Exploring a minibinder's interface with RipA

The starting design is a 64-residue minibinder that meets its target through its second and third helices and the loop just before them. The target is the HTH-type transcriptional regulator RipA from Actinomycetes. All structures here are computer predictions, and binding is assessed from their interfaces rather than measured.

Target sequence: MRGRGYFGRERRGHDQHRAEEAEDRPTVVRSFQARGALLRALCAILQADPGDRRTLAELGRHVGASGRTLSRLFRSDLGMTFPQWRTQLRLHHALILLTGRTPVTAVAHRCGWSSTSAFIEVFRRTFGHTPGSHPAG

Starting binder: MRRLIRLLEEYAETTLLPGVYAIEVYERGLEMFASGEIDERSFRRFRRELARIDREQFRRFARR

A model of the two together, with the target as the first chain:
């Protein structure tokens, strides 16, 4: 009943004959590898400095792609927007800093929020409690 | 293919900030495709499932 029987099966490559698909396997593999490399490069930048405030266009110039291309890549390949992904990365770092007892105002700044109140609101909406109450809870 | 399904199941069980690991999971599926362990159709399905899990986890997470 579940689709589990679909997994693990090998299928013939009859799909090569589709009228609109002219790409061979090595070209398709390289296309996806290029996409993956862009995502990894962005990830590496923001993991090294979660407080980085550059726009997607600015980060794109650094990694060699337009902001439009990167925005599309996040939606098509990951199913989320860049702002959604970035916010989750920043919040992850914020949790680490809060566990280490970093003051809330410093956490907001180091994680890239220009305003402590904006950080508190995003944190509260995400976790259901304020950052100030996090260590107590 | 079993390895791919297990990877997605482990990702789906991440509870706090699922997007943090989305790119790592994507890369693991891509490595399987590039090496020939899975075909293009399986990789594209994996990608669609990852996107579905991300949307569902984000929705569930925001309900809190």
């Amino acid at each position: 009943m579940r689709g589990r029987g679909y997994f693990g099966r090998e299928r013939r490559g009859h799909d090569q004959h589709r009228a609109e698909e002219a790409e061979d396997r090595p070209t398709v593999v390289r296309s996806f590898q290029a996409r993956g490399a862009l995502l990894r490069a962005l990830c590496a930048i923001l993991q090294a400095d979660p407080g980085d405030r550059r726009t997607l266009a600015e980060l794109g110039r650094h990694v060699g792609a337009s902001g439009r291309t990167l925005s599309r890549l996040f939606r098509s390949d990951l199913g989320m927007t860049f702002p959604q992904w970035r916010t989750q990365l920043r919040l992850h770092h914020a949790l680490i800093l809060l566990t280490g007892r970093t003051p809330v105002t410093a956490v907001a700044h180091r994680c890239g929020w220009s305003s402590t109140s904006a950080f508190i609101e995003v944190f509260r909406r995400t976790f259901g409690h304020t950052p100030g109450s996090h260590p107590a809870g | 293919m079993r390895r791919l399904i297990r990877l997605l199941e482990e990702y789906a069980e991440t509870t706090l900030l699922p997007g943090v690991y989305a790119i790592e999971v994507y890369e693991r599926g891509l490595e399987m495709f590039a090496s020939g362990e899975i075909d293009e159709r399986s990789f594209r399905r994996f990608r669609r499932e990852l996107a579905r899990i991300d949307r569902e986890q984000f929705r569930r997470f925001a309900r809190r």

The binder's loop rests near RipA's His92 and Phe127. Its second helix runs from the target's Trp85 past Leu39 and Leu78 toward Val28, while its third lies along Phe32, Asp77 and Met80. Each mutant carries swaps in the binder and is compared with the running best, initially this design.

The first mutant changes Glu40 to Asp, shortening a third-helix side chain that leans on RipA's Val28. It underperforms in silico. Asp40 finds no steady partner, and the binder also loses Arg44's contact with the target's Phe32 and Arg47's salt bridge to Asp77. The charge is unchanged, so reach or helix stability may matter.

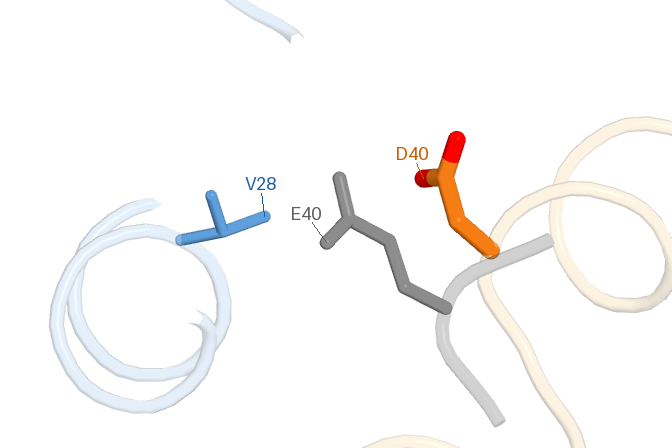
Glu40 to Asp beside RipA's Val28, with the old side chain gray, the new one orange and target residues blue. Only one of the repeated predictions is pictured each time, with dashes for its possible hydrogen bonds; the text goes by what most predictions agree on, which may be fewer bonds.

Met1 to Ile, at a terminus with no steady target contact, comes with Glu40 to Asn, again opposite RipA's Val28. The pair is expected to give a weaker binder. Ile1 stays unengaged, Asn40 only grazes Val28, and the same two arginine contacts vanish. That resemblance casts suspicion on position 40.

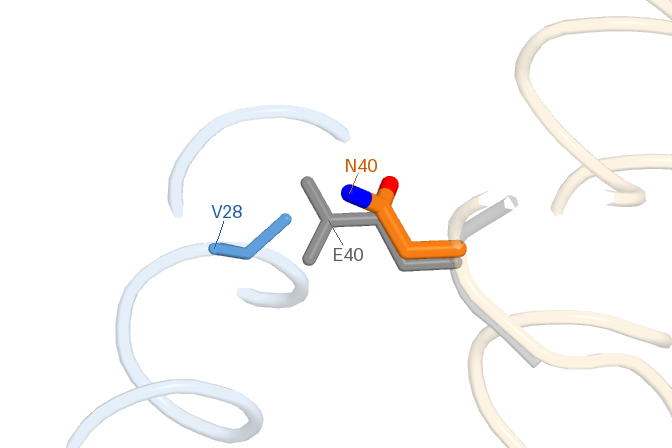
Glu40 to Asn, next to the target's Val28.

Arg47 to Asn replaces a third-helix residue that lies against RipA's Phe32 and forms a salt bridge with Asp77, but also sits near the positive Arg35. This mutant outperforms the start in silico and becomes the running best. Asn47 just brushes the target's Asp77 and Leu78, while the binder's Ala22 gains contact with Leu78 and Met80. Relief from charge repulsion may offset the lost bridge, though the second helix's contacts change too.

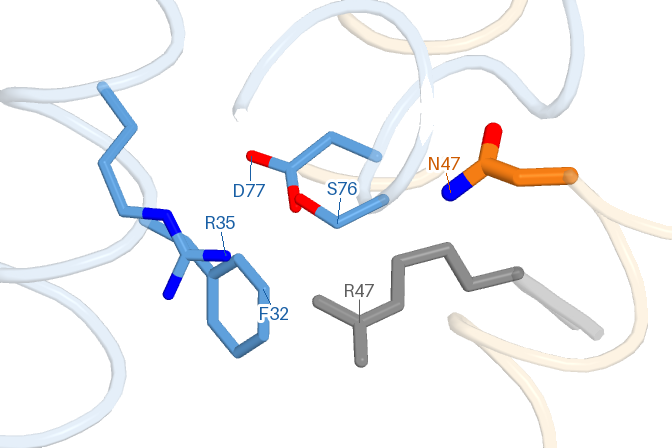
Arg47 to Asn among RipA's Phe32, Arg35, Ser76 and Asp77.

Tyr26 to Val and Leu30 to Lys both alter the second helix. The tyrosine hydrogen-bonds to the backbone of RipA's Phe32 and touches Gly36, Asp77 and Leu78, while the leucine covers Phe32 and Gln33. The mutant is expected to be a far weaker binder, and it cannot be placed reliably on the target. Valine lacks the ring and hydroxyl, and lysine brings charge to an oily contact. Either could be responsible.

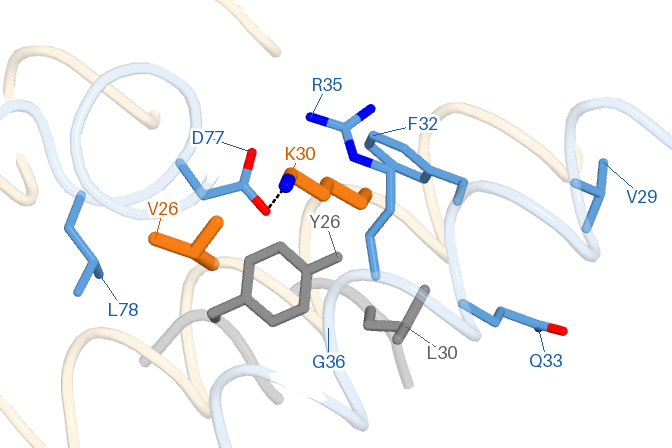
Tyr26 to Val and Leu30 to Lys, with the target's Phe32, Gln33, Asp77 and Leu78 among their neighbors.

Further along the third helix come Asp54 to Asn and Phe58 to Leu. In the running best, the aspartate hydrogen-bonds to RipA's Gln88, and the phenylalanine meets Gln88 and Thr126. Together the swaps yield what is expected to be a stronger binder, the new running best. Asn54 hydrogen-bonds to the backbone of the target's Leu78 and touches Met80, while Leu58 settles against Met80 and Gln84. An amide can donate to a backbone carbonyl as aspartate cannot, and leucine suits methionine's greasy surface, but the credit cannot be divided.

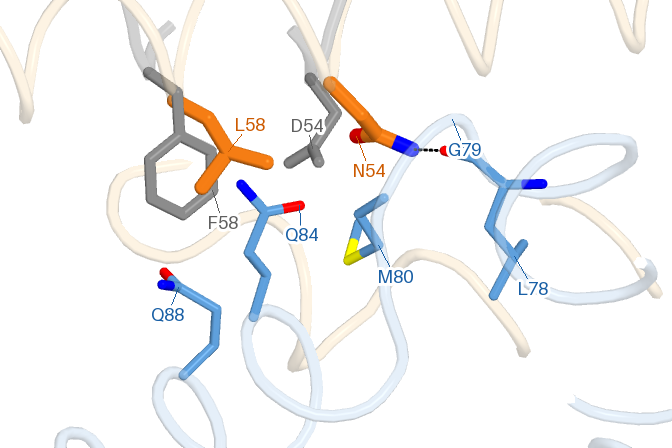
Asp54 to Asn and Phe58 to Leu, superimposed near RipA's Leu78, Gly79, Met80, Gln84 and Gln88.

Ser35 to Ala is paired with Asn47 to Arg. The serine skims RipA's Arg25, and the asparagine skims Phe32 and Asp77. Predicted binding is about level, so neither swap is kept. Ala35 remains peripheral, and Arg47 recovers both its salt bridge and its uneasy closeness to the target's Arg35. These may roughly cancel here.

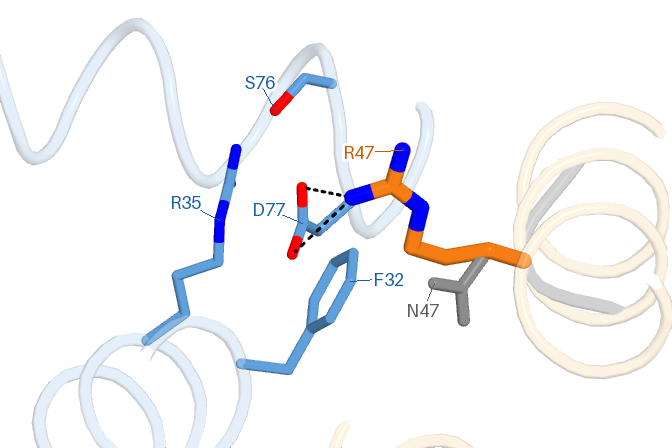
Asn47 to Arg, facing the target's Phe32, Arg35, Ser76 and Asp77.

Ala51 to Met and Asn54 to Trp add bulk to the third helix, where the alanine lightly touches RipA's Leu78 and Gly79 and the asparagine bonds to Leu78's backbone. In silico, this mutant underperforms. Met51 reaches the target's Leu78 and Met80, and Trp54 reaches Trp85, Gln88 and Leu89. However, the binder shifts, and its Leu17 leaves Gln88, Leu91 and His92. The new contacts seem to cost more than they bring.

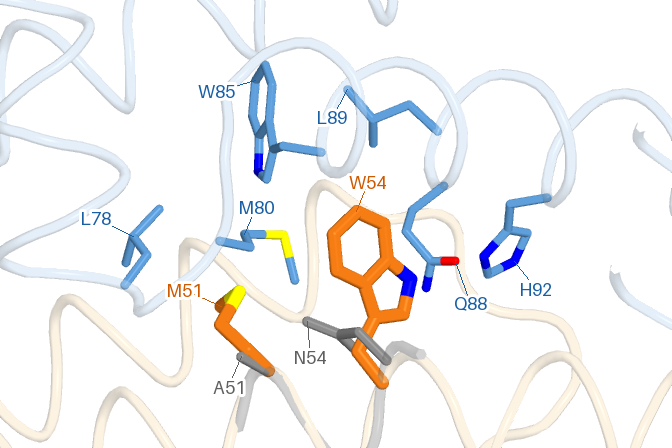
Ala51 to Met and Asn54 to Trp, superimposed beside RipA's Leu78, Met80, Trp85, Gln88, Leu89 and His92.

Glu27 to Asp shortens the second helix's salt-bridge partner for RipA's Arg40. Alongside it, Phe33 to Ser changes a residue that covers the target's Val28 and Val29 and makes a backbone hydrogen bond with Arg25. A much weaker binder is expected. Asp27 keeps the bridge, whereas Ser33 holds on to nothing, making the missing ring the likelier cause.

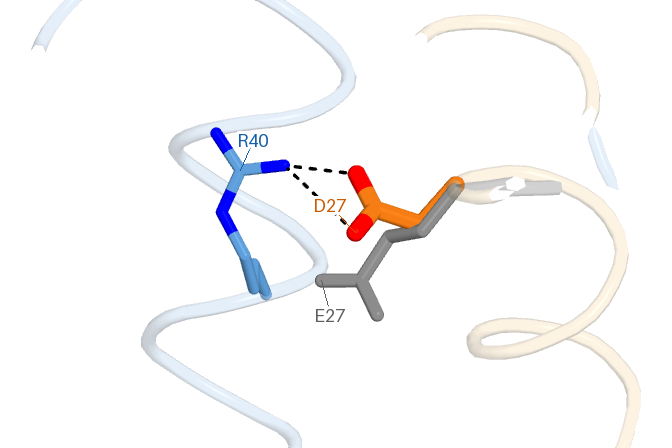
Glu27 to Asp, superimposed opposite the target's Arg40.

Ala22 to Val enlarges a residue at the edge of RipA's Leu78 and Met80, and Glu27 to Pro replaces the acid paired with Arg40. The result underperforms badly in silico. Val22 meets the target's Leu39, Cys43 and Leu78, but the bridge is gone, and the binder moves so that its Leu17 loses Gln88, Leu91 and Phe127. Proline may distort the middle of the helix, and valine may crowd the interface.

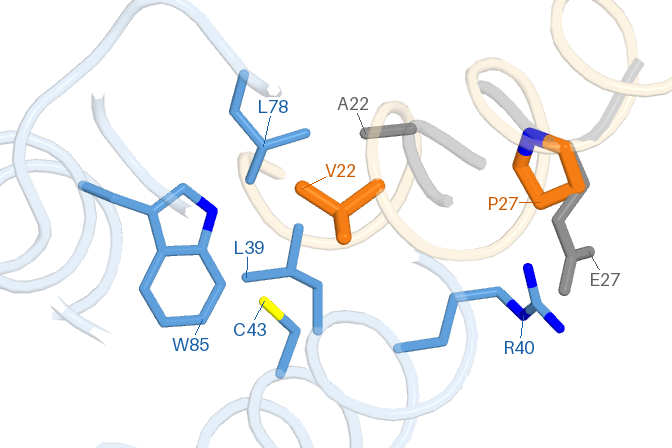
Ala22 to Val and Glu27 to Pro, superimposed near RipA's Leu39, Arg40, Cys43, Leu78 and Trp85.

Ile23 to Arg alters a second-helix residue nestled among RipA's Leu39, Arg40, Cys43, Leu78 and Trp85. On its own, this swap is expected to make a far weaker binder. No dependable binding arrangement emerges, probably because a long, positive side chain is ill suited to a mostly hydrophobic pocket bordered by another arginine.

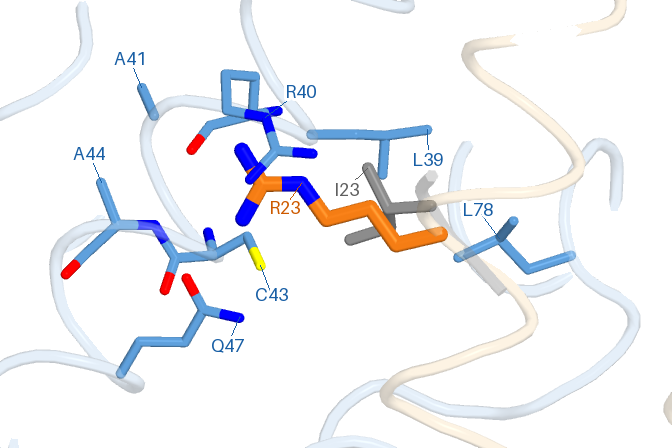
Ile23 to Arg, superimposed among target residues including Leu39, Arg40, Cys43 and Leu78.

Tyr21 to Pro changes a residue early in the second helix with no steady target contact. With it comes Asn47 to Arg, where the asparagine again skims RipA's Phe32 and Asp77. The mutant outperforms in silico, and both swaps enter the running best. Arg47 rebuilds its bridge, still near the target's Arg35. Pro21 makes no steady contact, but the binder's Pro18 now meets Met80, and its Val20 trades His92 for Cys43 and Gln47. Since Arg47 brought no gain alongside Ala35, the proline may be helping by reshaping the helix's first turn, where proline is often tolerated. It is not tested alone.

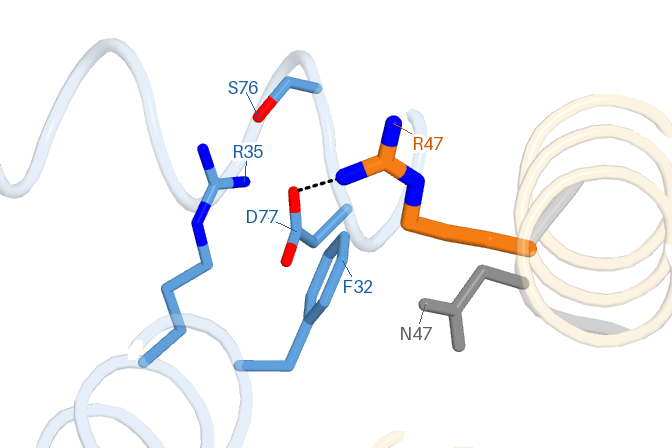
Asn47 to Arg, shown with RipA's Phe32, Arg35, Ser76 and Asp77.

Arg63 to Lys exchanges positive residues near the binder's tail, where the arginine has no steady partner. Expected binding hardly changes, and the swap is dropped. Lys63 merely brushes RipA's Arg125, consistent with a position on the fringe.

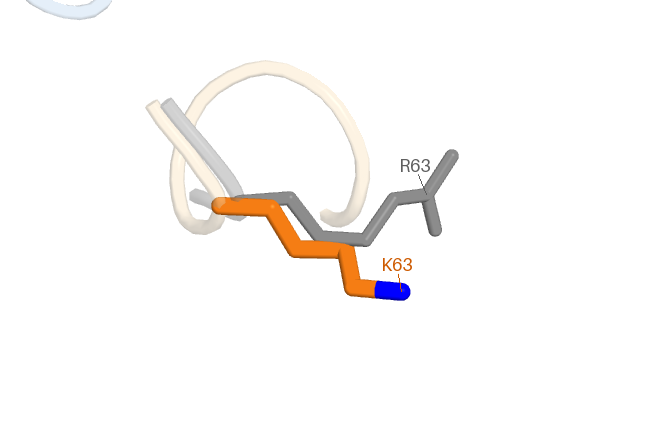
Arg63 to Lys, with no target residue near enough to be drawn.

Ala34 to Ser, at a spot grazing RipA's Arg25, Val29 and Gln33, accompanies Glu40 to Leu, opposite Val28. This mutant is expected to be a weaker binder. Ser34 hydrogen-bonds to the target's Gln33 and Leu40 keeps Val28, yet the binder's Leu30 loses Gln33 and its Arg44 loses Phe32. That arginine contact disappears in every mutant lacking Glu40, so the glutamate may help hold Arg44, a helical turn away, in position.

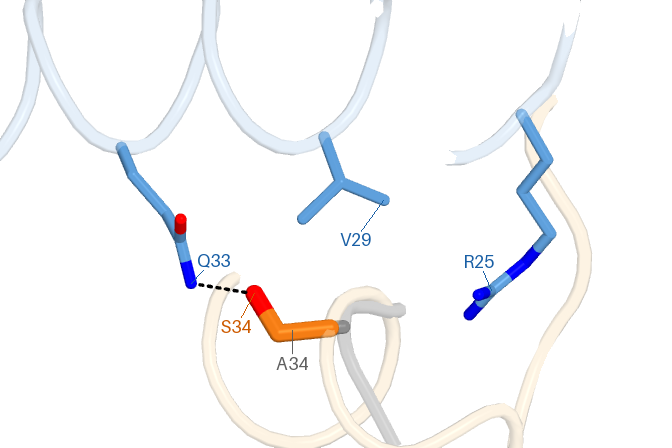
Ala34 to Ser beside the target's Arg25, Val29 and Gln33.

Glu24 to Ile changes a residue just within reach of RipA's Arg40, while Phe61 to Leu changes one resting on Thr126. The mutant performs comparably in silico and is not retained. Ile24 stays marginal, and Leu61 only skims the target's Gln88, Arg125 and Thr126. The binder's Leu17 and Leu58 pick up Gln88, perhaps compensating.

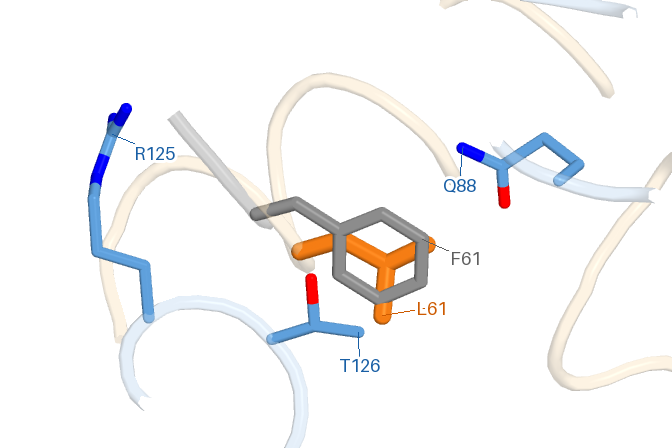
Phe61 to Leu near RipA's Gln88, Arg125 and Thr126.

Gly36 to Ile and Ile38 to Trp sit in the loop between the second and third helices, where both original residues lightly touch RipA's Arg25. In silico the mutant underperforms severely, and its position on the target is uncertain. Such slight contacts do not explain this. The turn may need glycine's flexibility, or have no room for tryptophan.

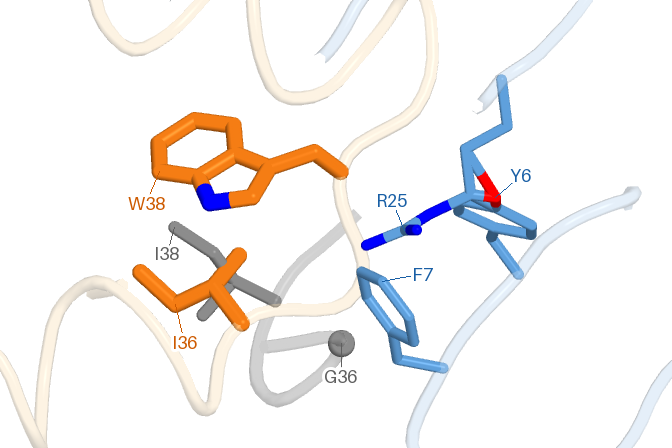
Gly36 to Ile and Ile38 to Trp, superimposed near the target's Tyr6, Phe7 and Arg25.

Leu16 to Val trims a loop residue lying against RipA's Phe127. The mutant is expected to bind about as well, and leucine stays. Val16 retains only a faint touch on the ring, suggesting that this contact contributes little.

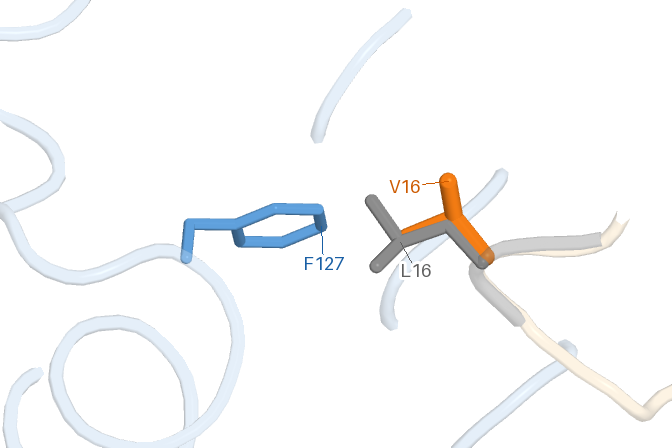
Leu16 to Val, next to RipA's Phe127.

Ile23 to Arg returns, at the pocket formed by RipA's Leu39, Cys43, Leu78 and Trp85, now with Glu37 to Ser at a loop position lacking steady contacts. A far weaker binder is expected, and again no trustworthy placement is found. Arg23 has already done this alone, so the serine need not be involved.

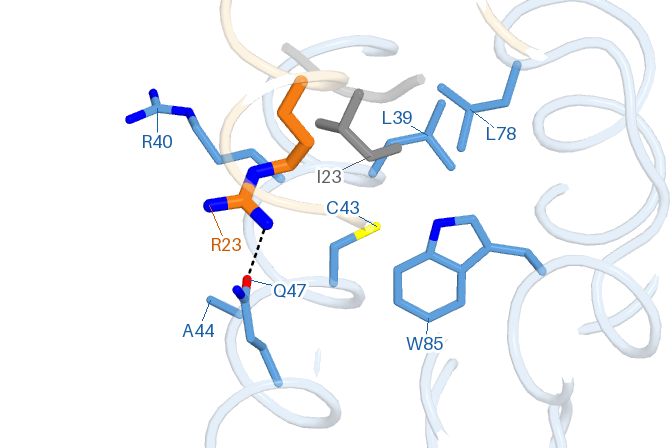
Ile23 to Arg among the target's Leu39, Arg40, Cys43, Leu78 and Trp85.

Leu16 to Phe puts a ring on the loop residue that meets RipA's Phe127. It makes little difference in silico and is not adopted. Phe16 touches the target's Thr126 as well as Phe127, but as with valine, side-chain size seems to matter little here.

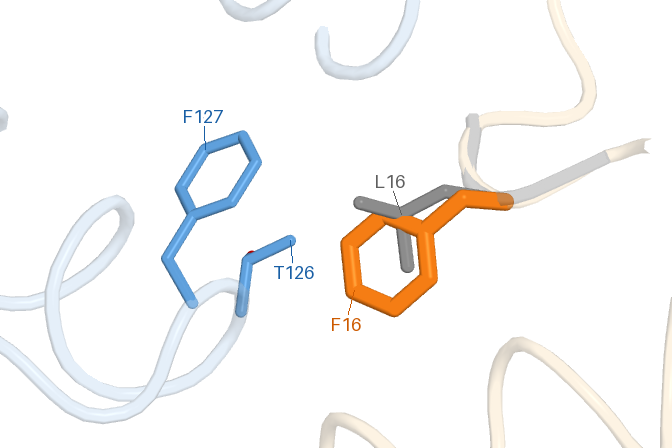
Leu16 to Phe beside RipA's Thr126 and Phe127.

The best design overall carries Tyr21 to Pro, Asp54 to Asn and Phe58 to Leu, with position 47 back at its original arginine. It is expected to be a far stronger binder than the start, and its interface is predicted with confidence.

Final binder: MRRLIRLLEEYAETTLLPGVPAIEVYERGLEMFASGEIDERSFRRFRRELARINREQLRRFARR

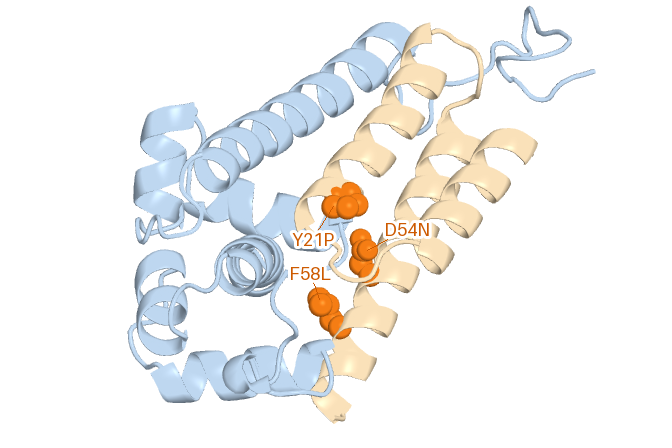
The final complex, with RipA pale blue, the binder pale orange and side chains that differ from the start as orange spheres.

Against RipA, the predictions favor a largely hydrophobic face on the binder's second helix. The clearest case is Ile23, in the pocket of the target's Leu39, Cys43, Leu78 and Trp85. Paired swaps also support an aromatic Tyr26 by the target's Asp77 and Leu78, a nonpolar Leu30 on Phe32, an aromatic Phe33 over Val28 and Val29, and an acid at binder position 27 facing RipA's Arg40.

Around that core, the predictions favor Glu40 by the target's Val28, the amide of Asn54 at Leu78's backbone together with Leu58 on Met80, and Pro21 combined with Arg47, whose own value depends on context. They also favor keeping the binder's Leu17 against RipA's Leu91, His92 and Phe127. Binder positions 16, 24, 61 and 63 appear tolerant of the swaps tried. The predictions argue against arginine at position 23 and against shortening Glu40 and, less certainly because the swaps came in pairs, against proline in the middle of the second helix, extra bulk at positions 51 and 54, and large residues in the turn at 36 and 38.